# Fitting a nanobody to the helices of SseE

The site on SseE, a secretion system effector from Pseudomonadota, poses a problem of mixed chemistry. Greasy methionine, isoleucine and valine side chains lie close to charged ones on its helices, and a neighbouring loop offers bare backbone. A binder has to cover the greasy parts while finding partners for the polar groups it buries.

Target sequence: MTTDKLDAVTRFLQSQGFEPAVACFESSDFVIGWRIRTPEFELVYRVEADQLIVCDYQPAAGGQANGAVMAFIRFIHRIERHVPQLASVRGMFIEMLSDPVLTEARKRLARVLEAQGADWREIEGEAWLVYPMPVRKRREAVG

Starting nanobody, 112 residues: EVQLVESGGGLVQAGGSLRLSCVASGITSGLDFMAWYRQPPGNERDWVATIGRVRTVYADSVKGRFTVSRDNAKNTLYLQMNSLEPEDTATYYCWDIDDDIWGQGTLVTVSS

Predicted complex (target, then binder):
């Protein structure tokens, strides 16, 4: 990940008062992306071309799982509105971890993302949930 | 500026049906990301349904009995509740998730 040029998502988040920090795989020196923490959730992400890749999503410790899911979706909608370069968001966060609370939170997030138009895709032999960002165009009236 | 007003609550016998309305004003993005919640007496608010861009997601306790619909021309969200049970007794709220605005709620009482 280059430090000389920030991607559009990270620049937007900085403008909103977030403090993205470099995230590494577990305790290694291998950089996987950026980490942000909000009162509702923690997110590790990276941007590749026009895709936002969710590397990890967790509800905040001591927070409510339902509130974290809705806060994350609100966060995604904010990015969608303000980063028109983005074509999609995708993640593999529906892994069946041994933590039942985290597993249920991630299942609910996936269900809500599907309701917003996300679909499951196989990418390089793995299942990814892909949330398409629609091409910006004027919304027409519905009669 | 955004305001949500729920209506249609009342007393109904178990097994009966009721339709709630949520009229939205000041919404600029339509009814694409809304939710229904309910608060049983003396309890915390429970999730009922989330209205998405493509489809609605329901809590397991109401699947098959409750249906959400919308009328975008009237900026109104509906909750059709069938096969009501006493456990459905609650104040029902609609929520504009993006704006974080709640309605005042409408009380539903299901008697045996």
């Amino acid at each position: 990940m280059t430090t000389d040029k920030l991607d559009a998502v990270t620049r937007f988040l900085q403008s909103q008062g977030f403090e993205p920090a470099v995230a590494c795989f577990e305790s290694s020196d291998f950089v996987i992306g950026w980490r942000i923490r909000t009162p509702e959730f923690e997110l590790v992400y990276r941007v590749e071309a026009d895709q936002l890749i969710v590397c990890d999503y967790q509800p905040a410790a001591g927070g409510q799982a339902n509130g974290a899911v809705m806060a994350f979706i609100r966060f995604i909608h904010r990015i969608e509105r303000h980063v028109p370069q983005l074509a999609s968001v995708r993640g593999m966060f529906i892994e069946m971890l041994s933590d039942p609370v985290l597993t249920e939170a991630r299942k609910r997030l996936a269900r809500v993302l599907e309701a917003q138009g996300a679909d499951w895709r196989e990418i390089e032999g793995e299942a990814w949930l892909v949330y398409p960002m629609p091409v910006r165009k004027r919304r027409e009236a519905v009669g | 500026e955004v305001q949500l007003v729920e209506s249609g609550g009342g007393l109904v016998q178990a097994g009966g049906s009721l339709r709630l309305s949520c009229v939205a004003s000041g919404i600029t993005s339509g009814l694409d990301f809304m939710a229904w919640y309910r608060q049983p007496p003396g309890n915390e608010r429970d999730w009922v349904a989330t209205i998405g861009r493509v489809r609605t997601v329901y809590a397991d306790s109401v699947k098959g009995r409750f249906t959400v619909s919308r009328d975008n021309a009237k900026n109104t969200l509906y909750l059709q509740m069938n096969s009501l049970e006493p456990e459905d007794t609650a104040t029902y709220y609609c929520w504009d998730i993006d704006d974080d605005i709640w309605g005042q709620g409408t009380l539903v009482t299901v008697s045996s």

Residues are numbered sequentially along each chain, without an antibody numbering scheme. All structures and outcomes here are computed predictions, untested by experiment.

At the start, the binder's CDR2 loop lies along target residues Glu114 to Gly117, CDR3 meets Met70, Arg74, His77 and Arg81, and Phe33 of CDR1 rests on the target's Ile73, His77, Val112 and Gln116. Each step mutates the parent, meaning the best design so far.

## Step 1: S29A, R53K, R55L

Q: True or false: S29A in CDR1, with R53K and R55L in CDR2, would cost the binder some predicted binding.

A: True, predicted binding is lost. The binder's Arg53 forms a salt bridge with target Glu80 and a hydrogen bond to Tyr131. Lysine keeps the charge and the backbone bond to Ala115 but makes neither side-chain link. Leu55 touches the target's Ala115 without Arg55's contact with Glu114, while Ala29 gives up only glancing contacts. The parent stays.

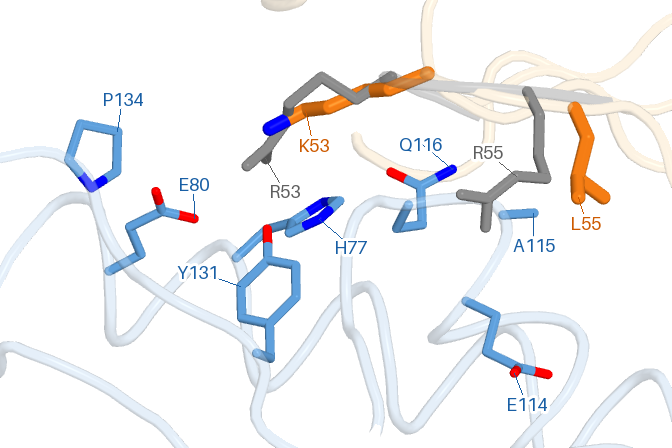
R53K and R55L near target Glu80, Glu114, Ala115 and Tyr131, with old side chains gray, new ones orange and target residues blue. These views use one predicted model apiece and draw its polar contacts as dashes; the text counts only contacts that most of the models share.

## Step 2: R53N, R55M

Q: Do R53N and R55M strengthen or weaken the modelled complex?

A: They weaken it greatly, and the binder has no reliable placement. Both CDR2 charges disappear beside the target's acidic Glu80 and Glu114. Asparagine is also much shorter than arginine, so it probably cannot span the gap to Glu80.

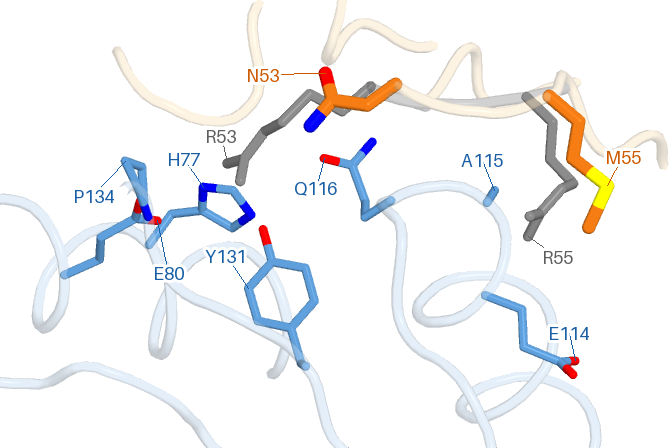
R53N and R55M beside target Glu80, Glu114 and Tyr131.

## Step 3: T50L, R53F, R55M

Q: I'd welcome your opinion on whether T50L, R53F and R55M push predicted affinity up or down.

A: Down, by a long way, with no trustworthy pose. The binder's Thr50 lies against target Met70, where leucine seems chemically reasonable. But phenylalanine and methionine cannot reproduce arginine's polar bonding, and their loss of charge may mask any effect of Leu50.

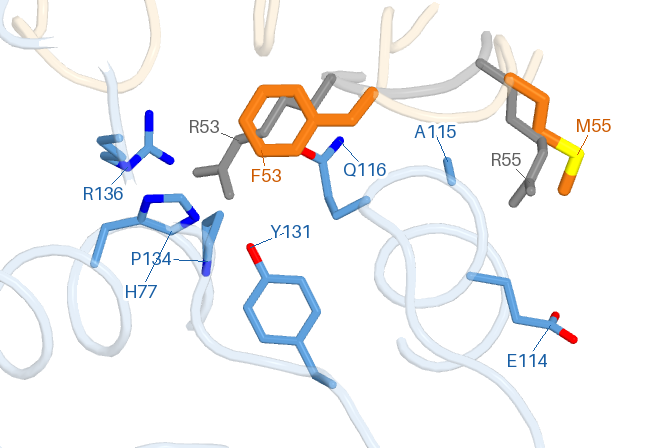
R53F and R55M near target Glu114, Gln116 and Tyr131.

## Step 4: R53Y, Y58H, I97V

Q: Should I expect R53Y, Y58H and I97V to leave predicted binding intact, or change it?

A: Change it, much for the worse, leaving the docking uncertain. Tyrosine at binder position 53 can donate a hydrogen bond but cannot form the salt bridge to target Glu80. Valine trims Ile97, the CDR3 side chain lying on target Met70, while the binder's Tyr58 only grazes Arg111. The blame cannot be apportioned.

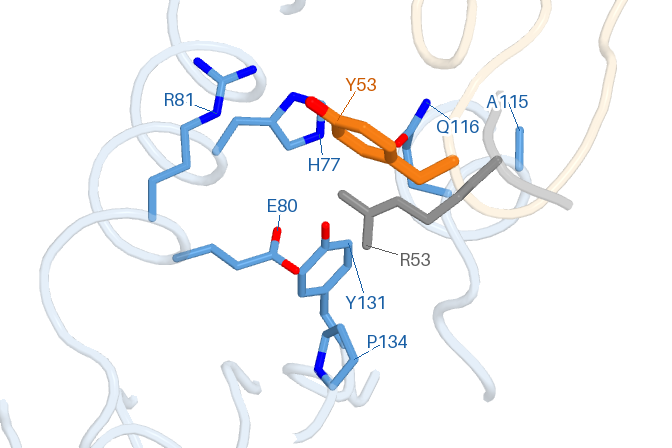
R53Y, with the variant laid onto the parent's pose, near target Glu80, Arg81 and Tyr131.

## Step 5: G52I, Y58D

Q: True or false: G52I and Y58D, both in CDR2, would reduce predicted binding.

A: True, and sharply, with no convincing complex. The binder's Gly52 sits just off target Ala115 and Gln116, so a branched side chain may crowd the backbone pairing next door. Aspartate at 58 might seem to suit the target's nearby Arg111, but it brings no visible rescue.

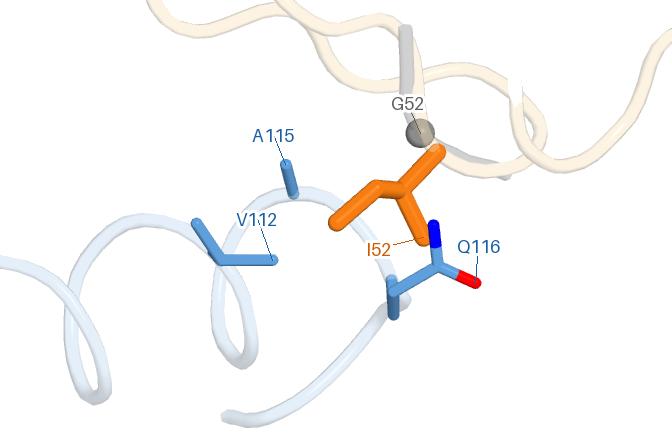
G52I, with the variant laid onto the parent's pose, beside target Val112, Ala115 and Gln116.

## Step 6: R53Q, D100E

Q: Do R53Q and D100E make the predicted complex stronger or weaker?

A: Much weaker, and its geometry is unresolved. The binder's Asp100 in CDR3 only brushes target Arg74, and glutamate preserves its charge. The likelier cause is Gln53, which is polar but lacks arginine's length and its attraction to target Glu80.

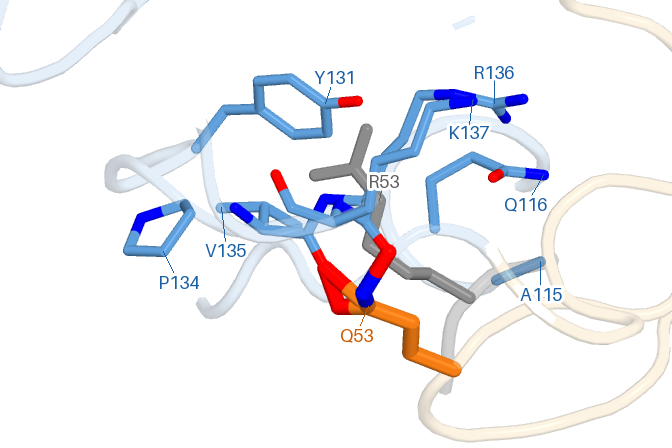
R53Q near target Ala115, Gln116 and Tyr131.

## Step 7: G30P, I97D, D98E

Q: In your opinion, do G30P, I97D and D98E move computed affinity up or down?

A: Far down, without a dependable pose. Asp97 puts a short, charged side chain where the binder's isoleucine covers target Met70. Glu98 lengthens an acid that bonds to the target's His77 and Arg81. The binder's Gly30 has no lasting contact, though proline could distort CDR1. Any of these might contribute.

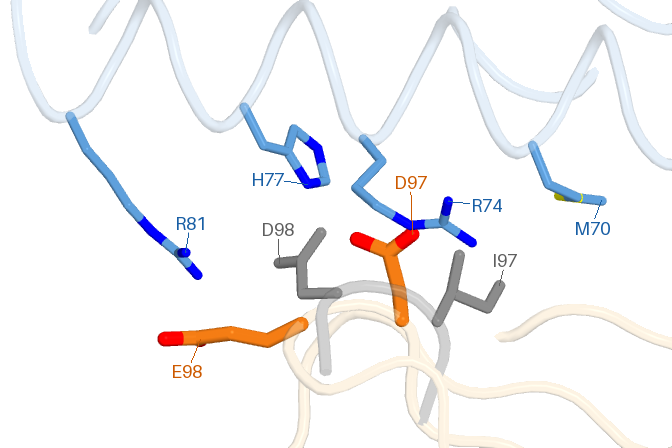
D98E and I97D, with the variant laid onto the parent's pose, near target Met70, Arg74, His77 and Arg81.

## Step 8: R53A, V54T

Q: Should I expect modelled binding to stay intact with R53A and V54T, or to change?

A: To change, greatly for the worse, and the binder finds no clear seat. Ala53 removes the side chain that reaches target Glu80 and Tyr131. Thr54 keeps valine's shape but introduces a hydroxyl where the binder rests on target Ala115 and Gly117, a spot that may prefer carbon.

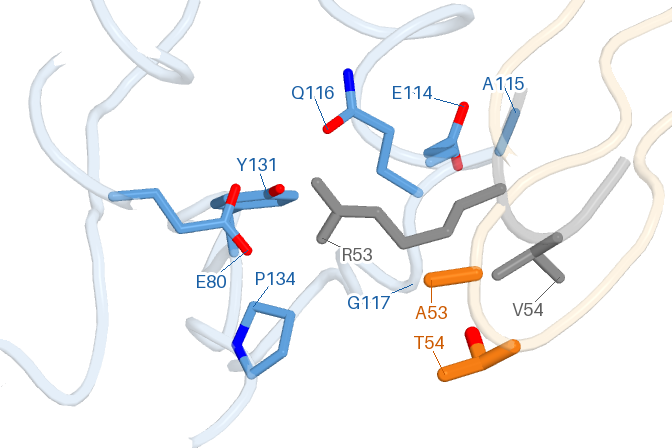
R53A and V54T beside target Glu80, Ala115, Gly117 and Tyr131.

## Step 9: S29A, R55L

Q: True or false: S29A and R55L would cost the binder some predicted binding.

A: True, the prediction worsens. This is step 1 with the binder's Arg53 retained, so R53K is not needed for a loss. Leu55 lies against target Ala115 and bonds to its backbone but misses Glu114, and the binder's Phe33 loses touch with Val112. Because position 29 is peripheral, losing Arg55 is the more plausible cause.

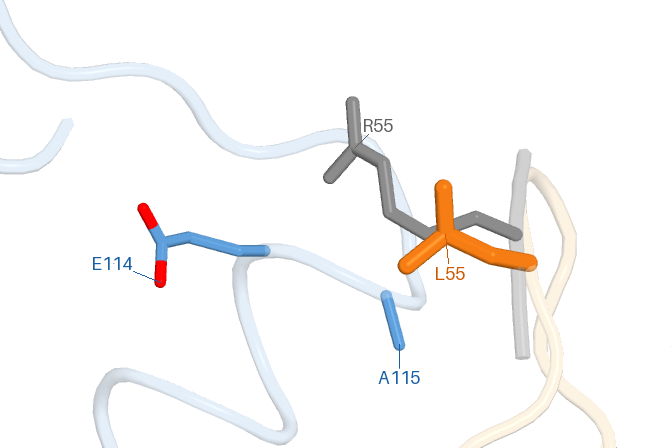
R55L beside target Glu114 and Ala115.

## Step 10: F33L, D98E

Q: Do F33L in CDR1 and D98E in CDR3 strengthen or weaken the predicted complex?

A: They strengthen it greatly, and the binder shifts. Leu33 keeps phenylalanine's contacts with target Val112 and Gln116 but releases Ile73 and His77. Glu98 abandons the target's His77 and Arg81 to lie against Met70.

The binder's Arg53 loses its salt bridge to Glu80, yet gains a backbone hydrogen bond to Gln116. Its Val54 now also meets Gln116, its Trp47 meets Arg111, and its Arg55 pairs with Asp119. Perhaps the smaller leucine lets CDR2 settle more snugly, although neither mutation is tested alone. Both are carried into the new parent.

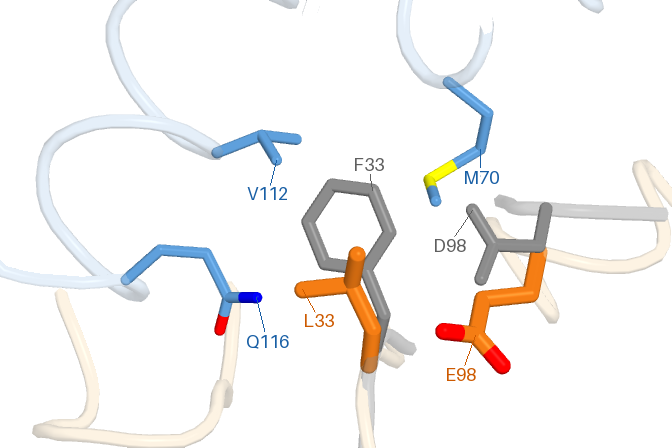
F33L and D98E, with the old binder laid onto the new pose, near target Met70, Val112 and Gln116.

## Step 11: L33I, G52P, R55Y

Q: What is your view: do L33I, G52P and R55Y send predicted affinity up or down?

A: Steeply down, with no credible pose. The parent's Arg55 bonds to the backbone of target Glu114 and Ala118 and forms a salt bridge with Asp119, a network tyrosine is unlikely to reproduce. Pro52 constrains the same loop, and Ile33 changes the branching against target Val112, so the cause remains open.

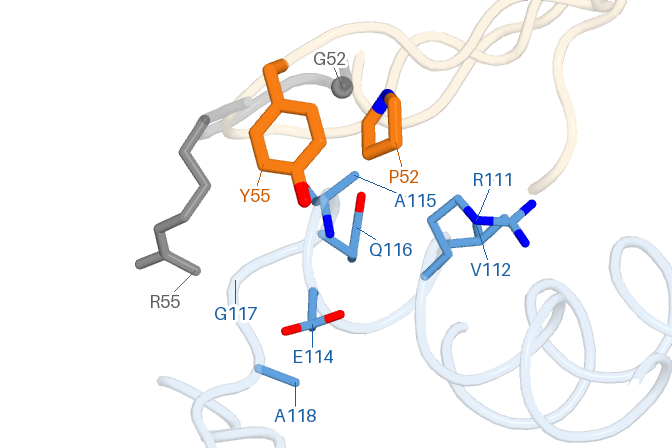
R55Y and G52P near target Glu114, Ala115 and Ala118.

## Step 12: D32N, I97E, D100Q

Q: Should I expect D32N, I97E and D100Q to leave computed binding as it is, or change it?

A: Change it, for the better. The binder's Ile97 touches target Met70 and Val112. Glu97 instead lays its carbon stem on Val69 and Met70 and forms a salt bridge with Arg108, apparently serving both sides of the site's chemistry.

Gln100 stays against target Asn66 as aspartate did, and now bonds to the backbone of Asn66 and Gly67. Asn32 in CDR1 adds only a faint contact with target Gln116. The credit cannot be divided, and all three mutations pass to the new parent.

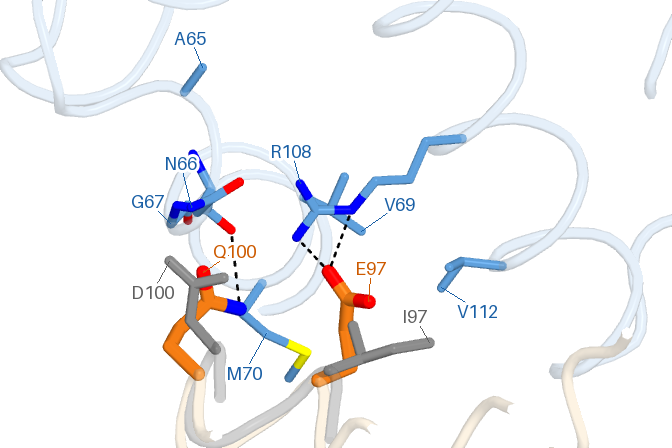
I97E and D100Q near target Asn66, Gly67, Val69, Met70 and Arg108.

## Step 13: N32D, E97D, Q100D

Q: True or false: N32D, E97D and Q100D would take away some predicted binding.

A: True, a great deal, and the placement becomes unreliable. With binder positions 32 and 100 restored, this is the step 10 design with aspartate in place of Ile97. That points to Asp97, which has glutamate's charge but is probably too short to cover target Met70 and reach Arg108.

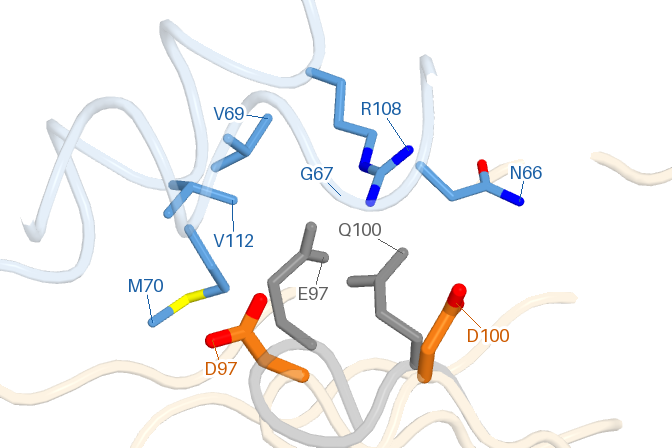
E97D and Q100D, with the variant laid onto the parent's pose, near target Asn66, Met70 and Arg108.

## Step 14: R53I, V54T, E97R

Q: Is the modelled complex strengthened or weakened by R53I, V54T and E97R?

A: Weakened severely, and the binder docks differently. Ile53 and Thr54 lose CDR2's backbone bonds to target Ala115, moving to Pro132 and Pro134 and to Asp119, respectively. Arg97, whose charge would be expected to repel target Arg108, ends up by Glu80, Gln116 and Tyr131. Even its new salt bridge with Glu80 does not make up for the lost arrangement.

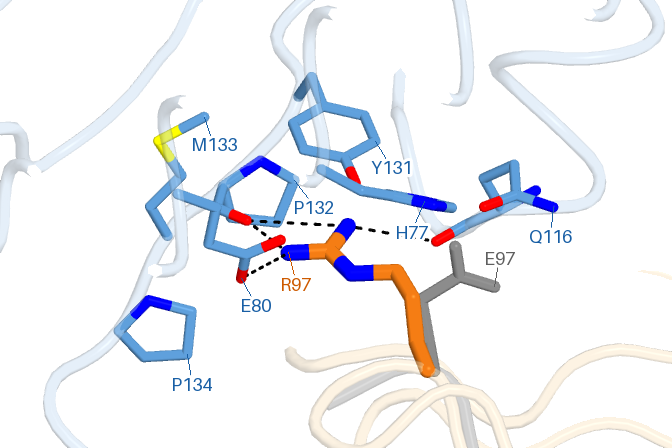
E97R, with the old binder laid onto the new pose, near target Glu80, Gln116 and Tyr131.

## Step 15: W95S, E98Q

Q: I'd welcome your opinion on whether W95S and E98Q, both in CDR3, raise or lower predicted affinity.

A: They lower it. Gln98 rests on target Met70 just as glutamate does. Ser95 gives up tryptophan's slight contact with target Arg108, and the binder's Glu97 slips off Met70. The large ring may help support CDR3, but the charge lost at 98 could also matter. The parent stays.

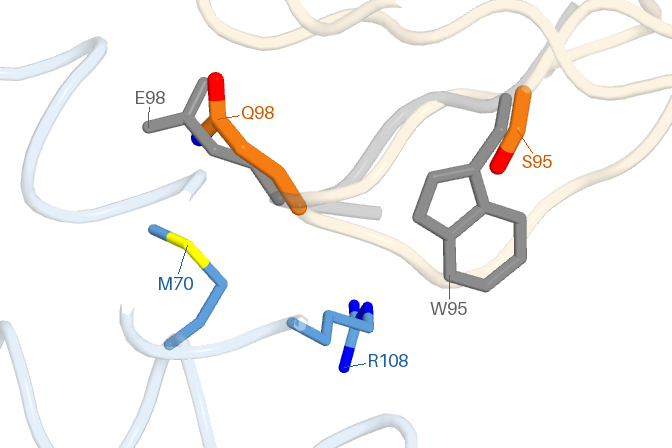
E98Q and W95S near target Met70 and Arg108.

## What SseE wants from a binder

The best design is the one from step 12, carrying D32N, F33L, I97E, D98E and D100Q. Its predicted binding is far better than at the start, and its modelled interface is moderately confident.

Final sequence: EVQLVESGGGLVQAGGSLRLSCVASGITSGLNLMAWYRQPPGNERDWVATIGRVRTVYADSVKGRFTVSRDNAKNTLYLQMNSLEPEDTATYYCWDEEDQIWGQGTLVTVSS

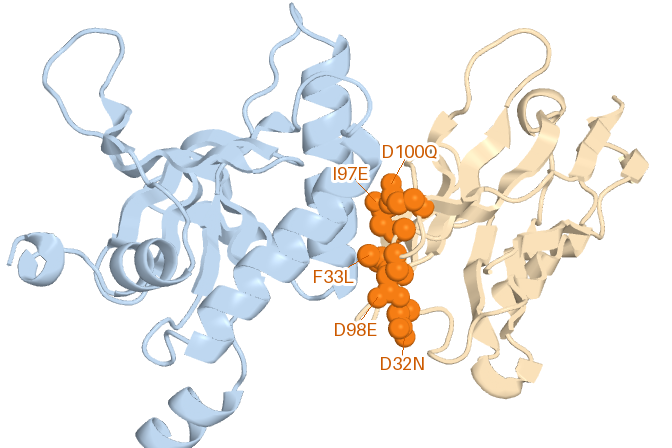
The whole final complex, with the target pale blue, the binder pale orange and side chains that differ from the start as orange spheres.

The predictions favor a CDR2 that pairs backbone to backbone with target Ala115, using Arg53, Val54 and Arg55. Arg53 bonds to the target's Gln116, Val54 rests on Gln116 and Gly117, and Arg55 reaches Asp119. Every variant replacing one of these residues, or the binder's Gly52, fares worse, although always alongside other mutations.

Around that loop, they favor leucine at binder position 33 against target Val112 and Gln116, with framework Tyr37 and Trp47 meeting Arg111. In CDR3 they favor long polar side chains: Glu97 across the target's Val69 and Met70 to Arg108, Glu98 on Met70, and Gln100 at the backbone of Asn66 and Gly67, with Trp95 retained.

The changes to avoid, on these predictions, are removing the CDR2 arginines, crowding position 52, and putting a short acid or a positive charge at 97.